Biochemist: The target is a ketosteroid isomerase-like protein from Pseudonocardiaceae: MTTTDTTPAARIIAALDALDVDRELIADGATAWHNFDDLDMALVDTFESVRTIRTKVPDFRFTDVRTTAPGDDGISVARYTFRGTLPDGGEVAAHACLVVHSDGGKVTRIEEYLDTAQLAPILALLA

The starting design is a 64-residue minibinder: MPPATIRDRIRLRALLGLLLQAESREEALAVQRRIEASGLAEKFPREMIVKHFERAFDRIRRRR

Predicted starting complex, target first:
């Protein structure tokens, strides 16, 4: 089944989930932004966020991933649910959406909108 | 002043996310104190941090 798994949105989520900084997929100088902090940062640094979360929540992962193919403007969307088990045994499920900018088959920017209230228990572990 | 590390940035971003969950001035001030006590406030542009607190206080005021 060769489907949306090859789209830029699907590939960037898979790369993040695998902690695989894929230089063929990620453009030099690519940026990231998140709704909860309204900050631009290097896209590759978001991999360190996932790695850091997993030191506290080893099973942290992207689930229920659904993506679109990019339109003529290079914009595509991934929707997913972050899941993980807190150190106290509590379960977290936090819904998120990623707007993915691509050009020439490379991701140039990601903009993540997530439910901060649902993610707060994980944010508390990172603080 | 030593520059912010990736860990410092991750910590600040987490605290800013928790700030969005503050539902009272007291809760927002508690986050502010954490940022100050951790030494993060000195590693990032002051206006960036102030902007986030101004937004939080405005949001809380409008809800109350």
């Amino acid at each position: 089944m060769t489907t949306t798994d090859t789209t830029p949105a699907a590939r960037i989520i898979a790369a993040l989930d695998a902690l695989d900084v894929d230089r063929e997929l990620i453009a030099d100088g690519a940026t990231a932004w998140h709704n909860f902090d309204d900050l631009d940062m290097a896209l590759v640094d978001t991999f360190e966020s996932v790695r850091t979360i997993r030191t506290k929540v080893p099973d942290f992962r992207f689930t229920d991933v659904r993506t679109t193919a990019p339109g003529d403007d290079g914009i595509s969307v991934a929707r997913y649910t972050f899941r993980g088990t807190l150190p106290d045994g509590g379960e977290v499920a936090a819904h998120a959406c990623l707007v993915v900018h691509s050009d020439g088959g490379k991701v140039t920017r990601i903009e993540e909108y997530l439910d901060t209230a649902q993610l707060a228990p994980i944010l508390a572990l990172l603080a | 002043m030593p520059p912010a590390t990736i860990r410092d940035r991750i910590r600040l971003r987490a605290l800013l996310g928790l700030l969005l969950q503050a539902e009272s001035r007291e809760e927002a001030l508690a986050v502010q104190r954490r940022i100050e006590a951790s030494g993060l406030a000195e590693k990032f542009p002051r206006e960036m941090i102030v902007k986030h607190f101004e937004r939080a206080f405005d949001r809380i005021r409008r809800r109350r």

Where do they meet?

Structural biologist: Binder helix 1 lies against target helices bearing Glu48 to Thr52 and Thr116 to Ala127. It also reaches target strand residue His34 and the following acidic loop, which binder helix 3 touches too. Every structure and effect here is computed rather than measured.

Biochemist: Each candidate builds on the best design so far, the parent sequence. Would you expect R11W with R34M to loosen the binder's hold?

Structural biologist: Yes, the predicted hold is far looser. Binder Arg11 in helix 1 and Arg34 in helix 2 graze the target's C-terminal end, whereas neither replacement keeps a steady contact. The binder shifts, and its Arg13 loses packing against target Asp37 and Met41. Neither substitution can be blamed individually.

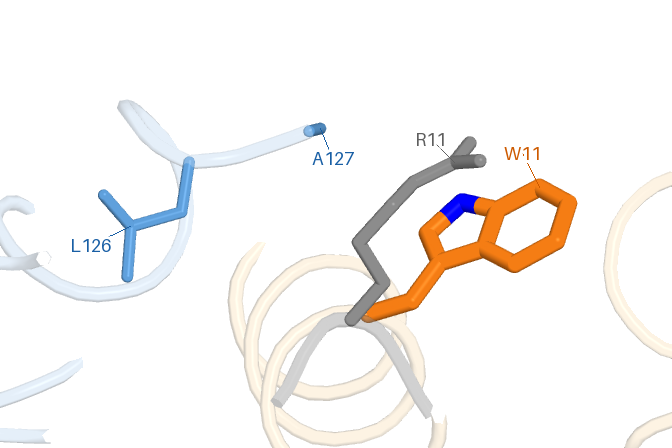
R11W near target Leu126 and Ala127, with the old side chain gray, the new one orange and target residues blue. These views use one predicted model apiece and draw its polar contacts as dashes; some don't hold up in repeat predictions, and the text doesn't count them.

Biochemist: Is binding lower or higher after L15H with L18R?

Structural biologist: Much lower, by prediction. These helix 1 leucines together cover target Ala120, Leu123, Ala124 and Ala127. In a shifted pose, binder His15 loses contact and Arg18 keeps only target Ala124. Polar side chains probably suit this nonpolar patch poorly.

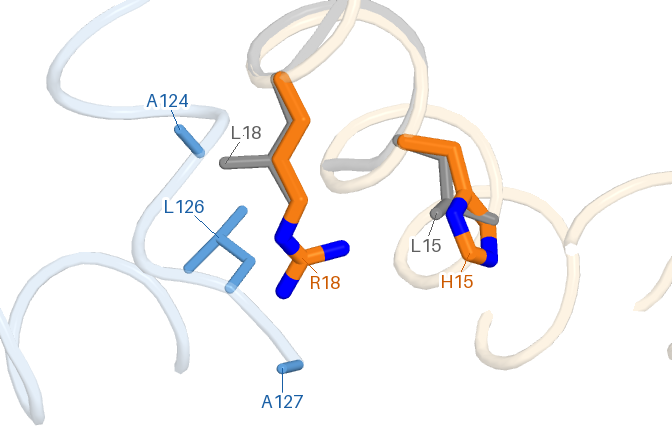
L18R and L15H near target Ala124, Leu126 and Ala127, with the old binder overlaid on the new pose.

Biochemist: Does A14L with R55L weaken or strengthen the association?

Structural biologist: It greatly weakens the modelled association, leaving no reliable placement. Binder Ala14 normally nestles against target Leu123, Leu126 and Ala127, where leucine may be too bulky. The helix 3 substitution also removes the charge that pairs with target Asp38.

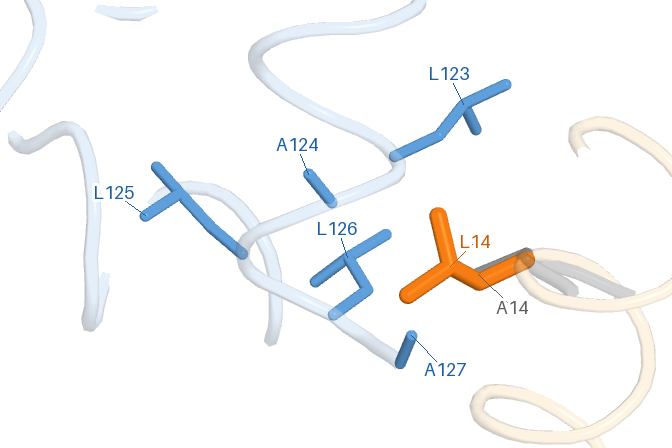
A14L overlaid on the parent's pose, beside target residues Leu123 through Ala127.

Biochemist: Can L16M with R34Y be regarded as beneficial?

Structural biologist: No, it is predicted to be highly detrimental. Binder Leu16 rests against target Asp37, while binder Arg34 only brushes target Ala127. The candidate cannot be placed with confidence, and those modest contacts don't explain why.

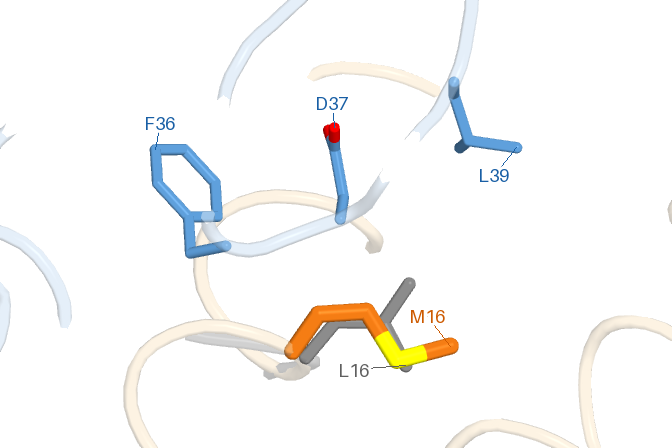
L16M beside target Phe36, Asp37 and Leu39.

Biochemist: Would Q21V with R34K help or hurt?

Structural biologist: It helps predicted binding greatly, and this candidate becomes the parent sequence. Binder Val21 in helix 1 meets target Thr116 and Ala117 as glutamine did, and binder Lys34 still just skims target Ala127. A compact nonpolar side chain may suit those target methyl groups better, but no new contact explains the gain, and either substitution could contribute.

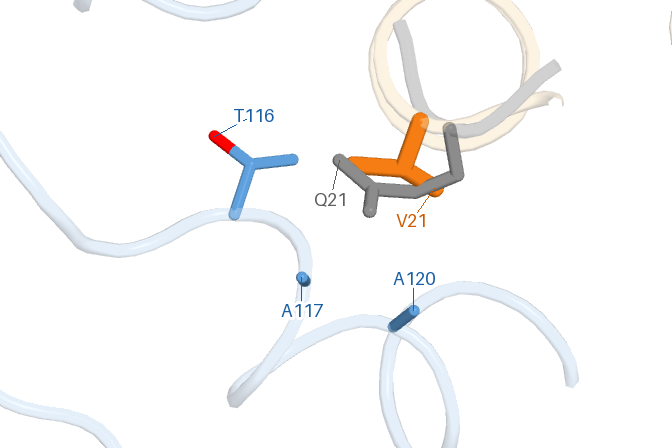
Q21V beside target Thr116, Ala117 and Ala120.

Biochemist: Tighter or looser binding after R11L with L18F?

Structural biologist: Far looser in the prediction, with no dependable pose. Binder Arg11 is peripheral, but Leu18 fits against target Ala120, Leu123 and Ala124. A rigid aromatic ring may fit that surface badly despite being hydrophobic.

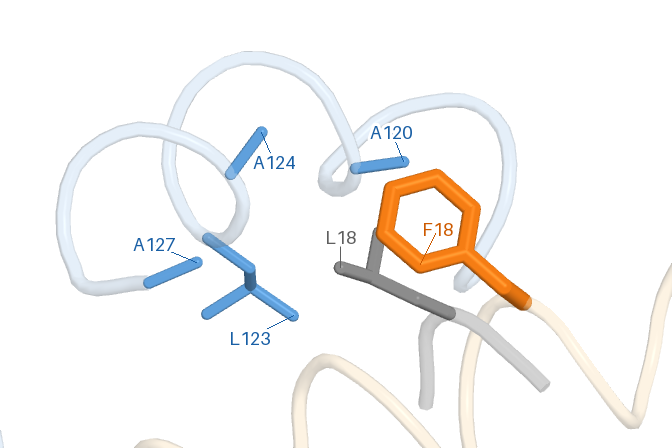
L18F beside target Ala120, Leu123, Ala124 and Ala127.

Biochemist: Would you expect L18F to loosen the hold when paired with H52R?

Structural biologist: Yes, the computed hold loosens sharply, and placement is again uncertain. This pair also replaces binder His52 in helix 3, which hydrogen-bonds to the backbone of target Asp37. Suspicion falls on the shared phenylalanine, although it isn't isolated.

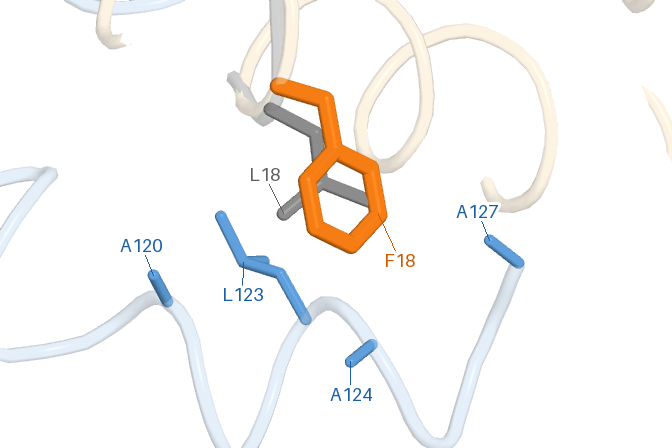
L18F, from the pair with H52R, near target Ala120, Leu123, Ala124 and Ala127.

Biochemist: Is binding lower or higher after R11K with R55E?

Structural biologist: Neither; predicted binding is essentially the same, so the parent sequence stays. Binder Lys11 still grazes target Leu126, while binder Glu55 gives up the salt bridge to target Asp38. That bridge appears dispensable, perhaps because water competes for the charges.

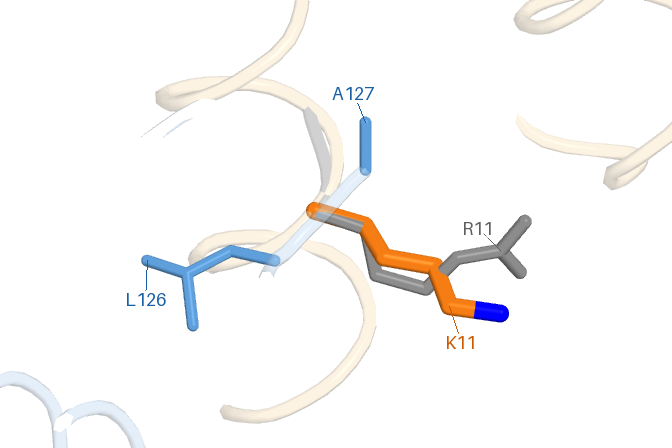
R11K near target Leu126 and Ala127.

Biochemist: Does R13I with L16W weaken or strengthen the association?

Structural biologist: It severely weakens the predicted association, and no trustworthy pose emerges. Binder Arg13 hydrogen-bonds to target His34 and Ser49, pairs with Asp37, and lies against Phe36 and Met41. Isoleucine cannot supply those polar bonds, and binder Trp16 may also crowd the target loop.

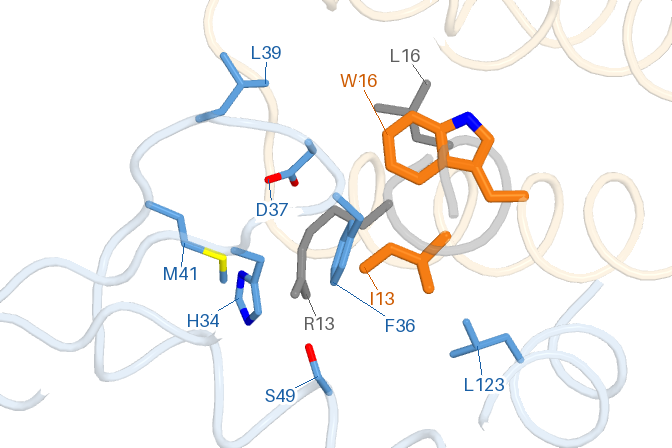
R13I and L16W among target His34, Phe36, Asp37, Leu39, Met41 and Ser49.

Biochemist: Is A14V with H52R beneficial for engaging the target?

Structural biologist: No, it is strongly detrimental as modelled. Binder Val14 adds contact with target Ala127, and binder Arg52 bonds to the target backbone at both Asp37 and Asp38. However, binder Ile10, Leu18 and Arg55 lose target Thr52, Ala120 and Asp38, respectively. Larger side chains may make local contacts at the expense of the overall fit.

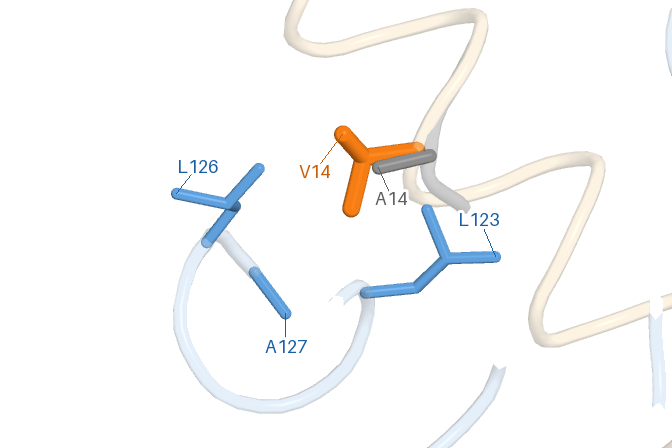
A14V beside target Leu123, Leu126 and Ala127.

Biochemist: Would R7Q with S38K help or hurt the interaction?

Structural biologist: It helps in the prediction, and both substitutions join the parent sequence. In helix 1, binder Arg7 has no stable partner, whereas Gln7 hydrogen-bonds to target Thr52, a natural pairing of amide and hydroxyl. Binder Arg11 also settles against target Ala127. Position 38 in binder helix 2 has no steady contact either way, so the new bond is a plausible but unproven cause.

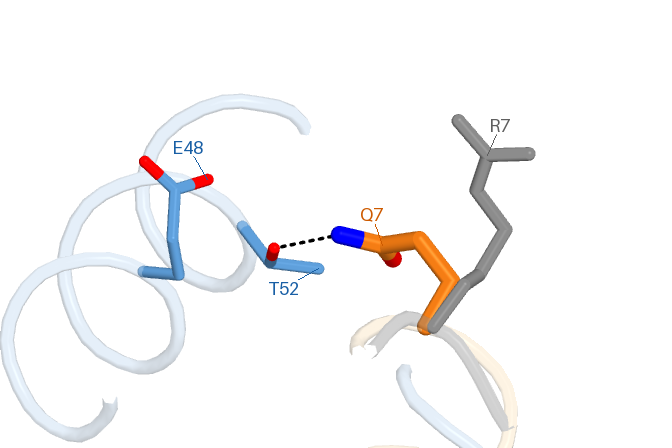
R7Q near target Glu48 and Thr52.

Biochemist: Tighter or looser after I10R with L16Y?

Structural biologist: Much looser, as computed. Binder Ile10 spans target Glu48, Ser49 and Thr52, but arginine keeps only Thr52, and the hydrogen bond from binder Gln7 disappears. Binder Tyr16 adds contact with target Leu39, apparently too little to offset the disturbed packing along helix 1.

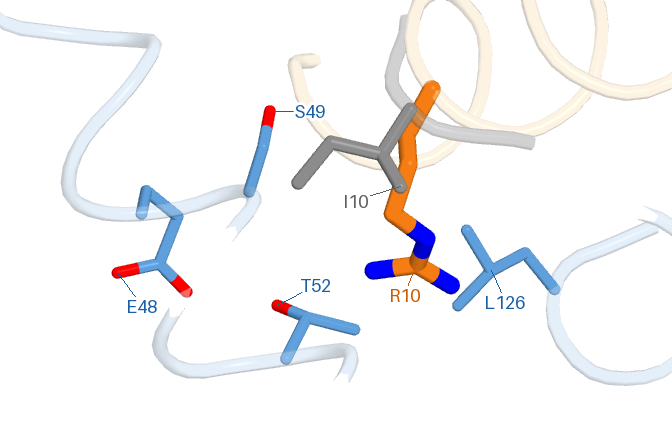
I10R among target Glu48, Ser49, Thr52 and Leu126.

Biochemist: Would you expect L12F with K51R to loosen the hold?

Structural biologist: No, the expected hold is about unchanged, and neither is kept. Binder Phe12 reaches target Leu39, which leucine did not steadily touch, while binder position 51 remains unengaged. Binder His52 loses its packing on target Asp37, possibly cancelling any gain.

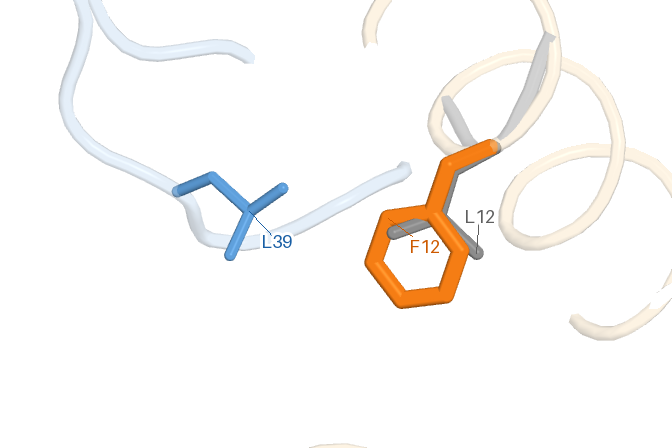
L12F beside target Leu39.

Biochemist: Is binding lower or higher after R11A with L15I?

Structural biologist: Predicted binding is lower. Shortening binder Arg11 reduces its packing on target Ala127 to a light touch, while binder Ile15 retains that partner and Lys38 gains it. Binder His52 packs against target Asp37 no longer. These contacts don't single out a cause.

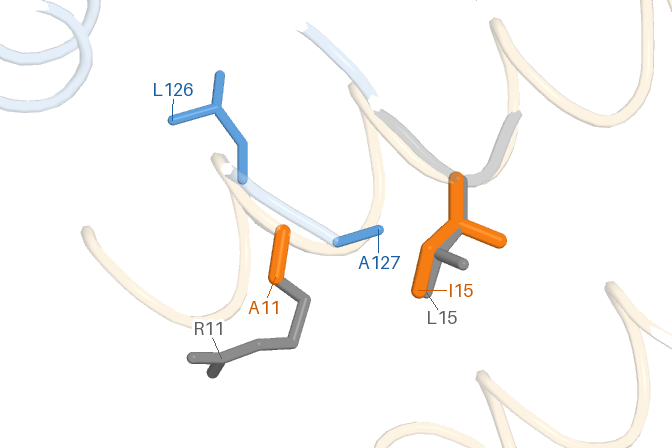
R11A and L15I near target Leu126 and Ala127.

Biochemist: Does L15I with L20K weaken or strengthen the association?

Structural biologist: It weakens the computed association. Binder Ile15 still meets target Ala127. Binder Leu20 lies against target Phe36 and Thr116; lysine keeps Phe36 and bonds to the backbone of target Asn35, but loses Thr116. Placing a charge there may be costly, as may isoleucine's different branching.

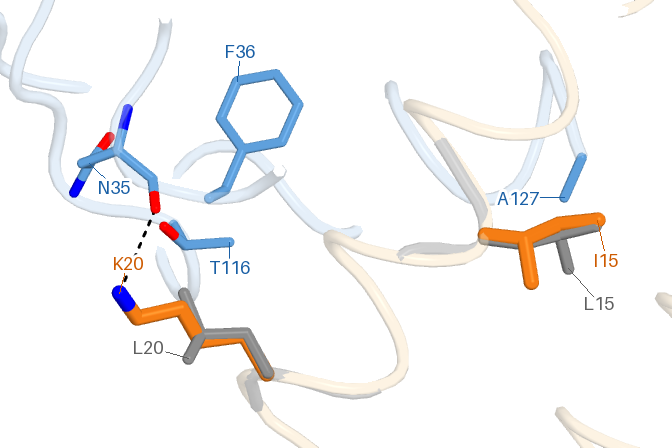
L20K and L15I with target Asn35, Phe36, Thr116 and Ala127.

Biochemist: Can R13M with G17Q be considered beneficial?

Structural biologist: No, the predicted harm is large. Binder Met13 preserves packing on target His34, Phe36 and Met41, but lacks arginine's hydrogen bonds and salt bridge. Binder Gln17 presses on target Phe36, Thr116 and Leu123, which glycine hardly reaches, and helix 3 loses its polar links to the target loop. Both lost bonds and added bulk could matter.

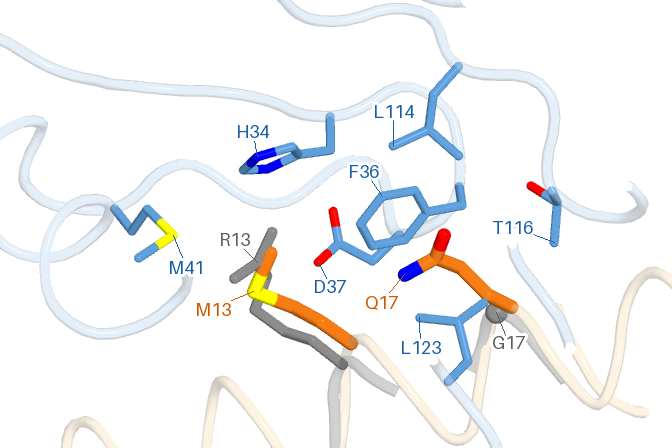
R13M and G17Q among target His34, Phe36, Asp37, Met41, Thr116 and Leu123.

Biochemist: Would R11K with K34Q help or hurt?

Structural biologist: Neither, really, in the prediction, so the parent sequence stands. Binder Lys11 touches target Ala127 more lightly than arginine, binder Ile10 picks up target Leu126, and binder position 34 has no lasting contact before or after. Both substitutions look peripheral.

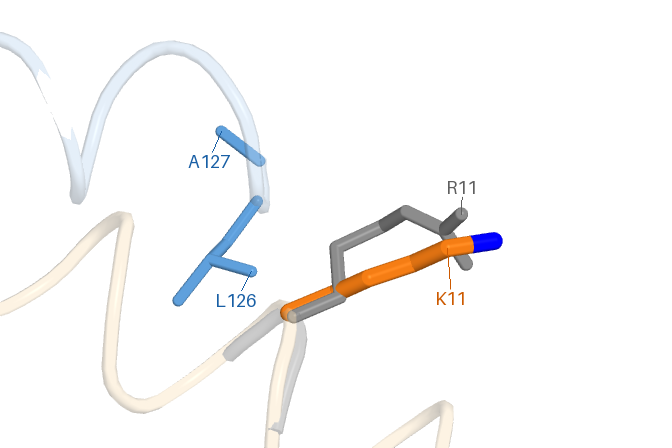
R11K beside target Leu126 and Ala127.

Biochemist: Tighter or looser after R11A with K51R?

Structural biologist: Neither; modelled binding is about the same, and the pair is not adopted. Binder Ala11 only skims the target's end, Arg51 stays unengaged, and Ile10 again gains target Leu126. Alanine's tolerance here suggests that L15I caused the loss when paired with R11A.

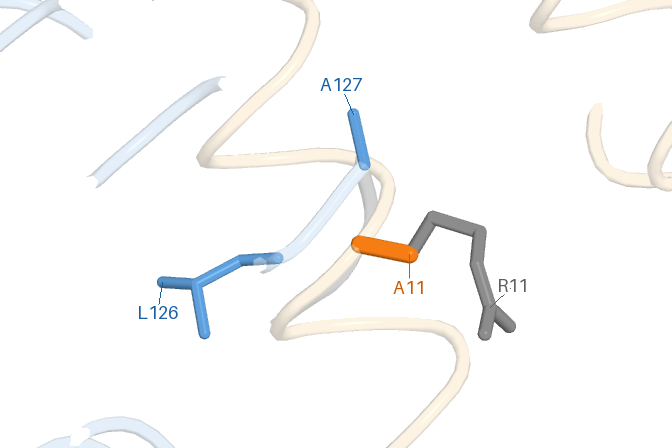
R11A near target Leu126 and Ala127.

Biochemist: Which design is best overall?

Structural biologist: The one carrying R7Q, Q21V, R34K and S38K, with a confidently modelled interface and far better predicted binding than the start: MPPATIQDRIRLRALLGLLLVAESREEALAVQRKIEAKGLAEKFPREMIVKHFERAFDRIRRRR

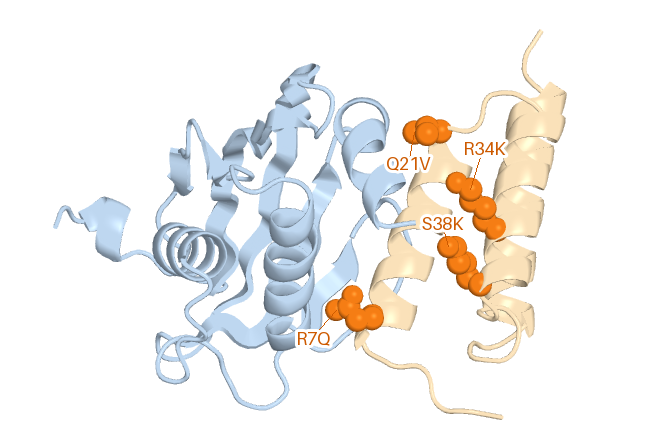
The whole final complex, with the target pale blue, the binder pale orange and side chains that differ from the start as orange spheres.

Biochemist: What does this target want from a binder?

Structural biologist: The predictions favor a closely fitting helix 1, with binder Arg13 supplying polar bonds to target His34, Asp37 and Ser49. Around it they favor aliphatic binder residues: Ile6 and Ile10 against the target helix around Glu48, and Ala14, Leu15, Leu18, Leu20 and Val21 along the target's C-terminal stretch. Binder Gln7 offers an amide to target Thr52, while binder Met48 and His52 meet the acidic loop.

Because the substitutions come in pairs, individual preferences remain inferences. Binder positions 11, 34, 51 and 55 tolerate some changes, though candidates with large hydrophobic residues at 11, 34 or 55 fare badly. The predictions favor keeping binder positions 14 and 17 small and retaining leucine at 15, 16 and 18. They disfavor replacing binder Arg13, introducing arginine at 52, or putting positive charge at 10, 18 or 20, even when a new hydrogen bond results.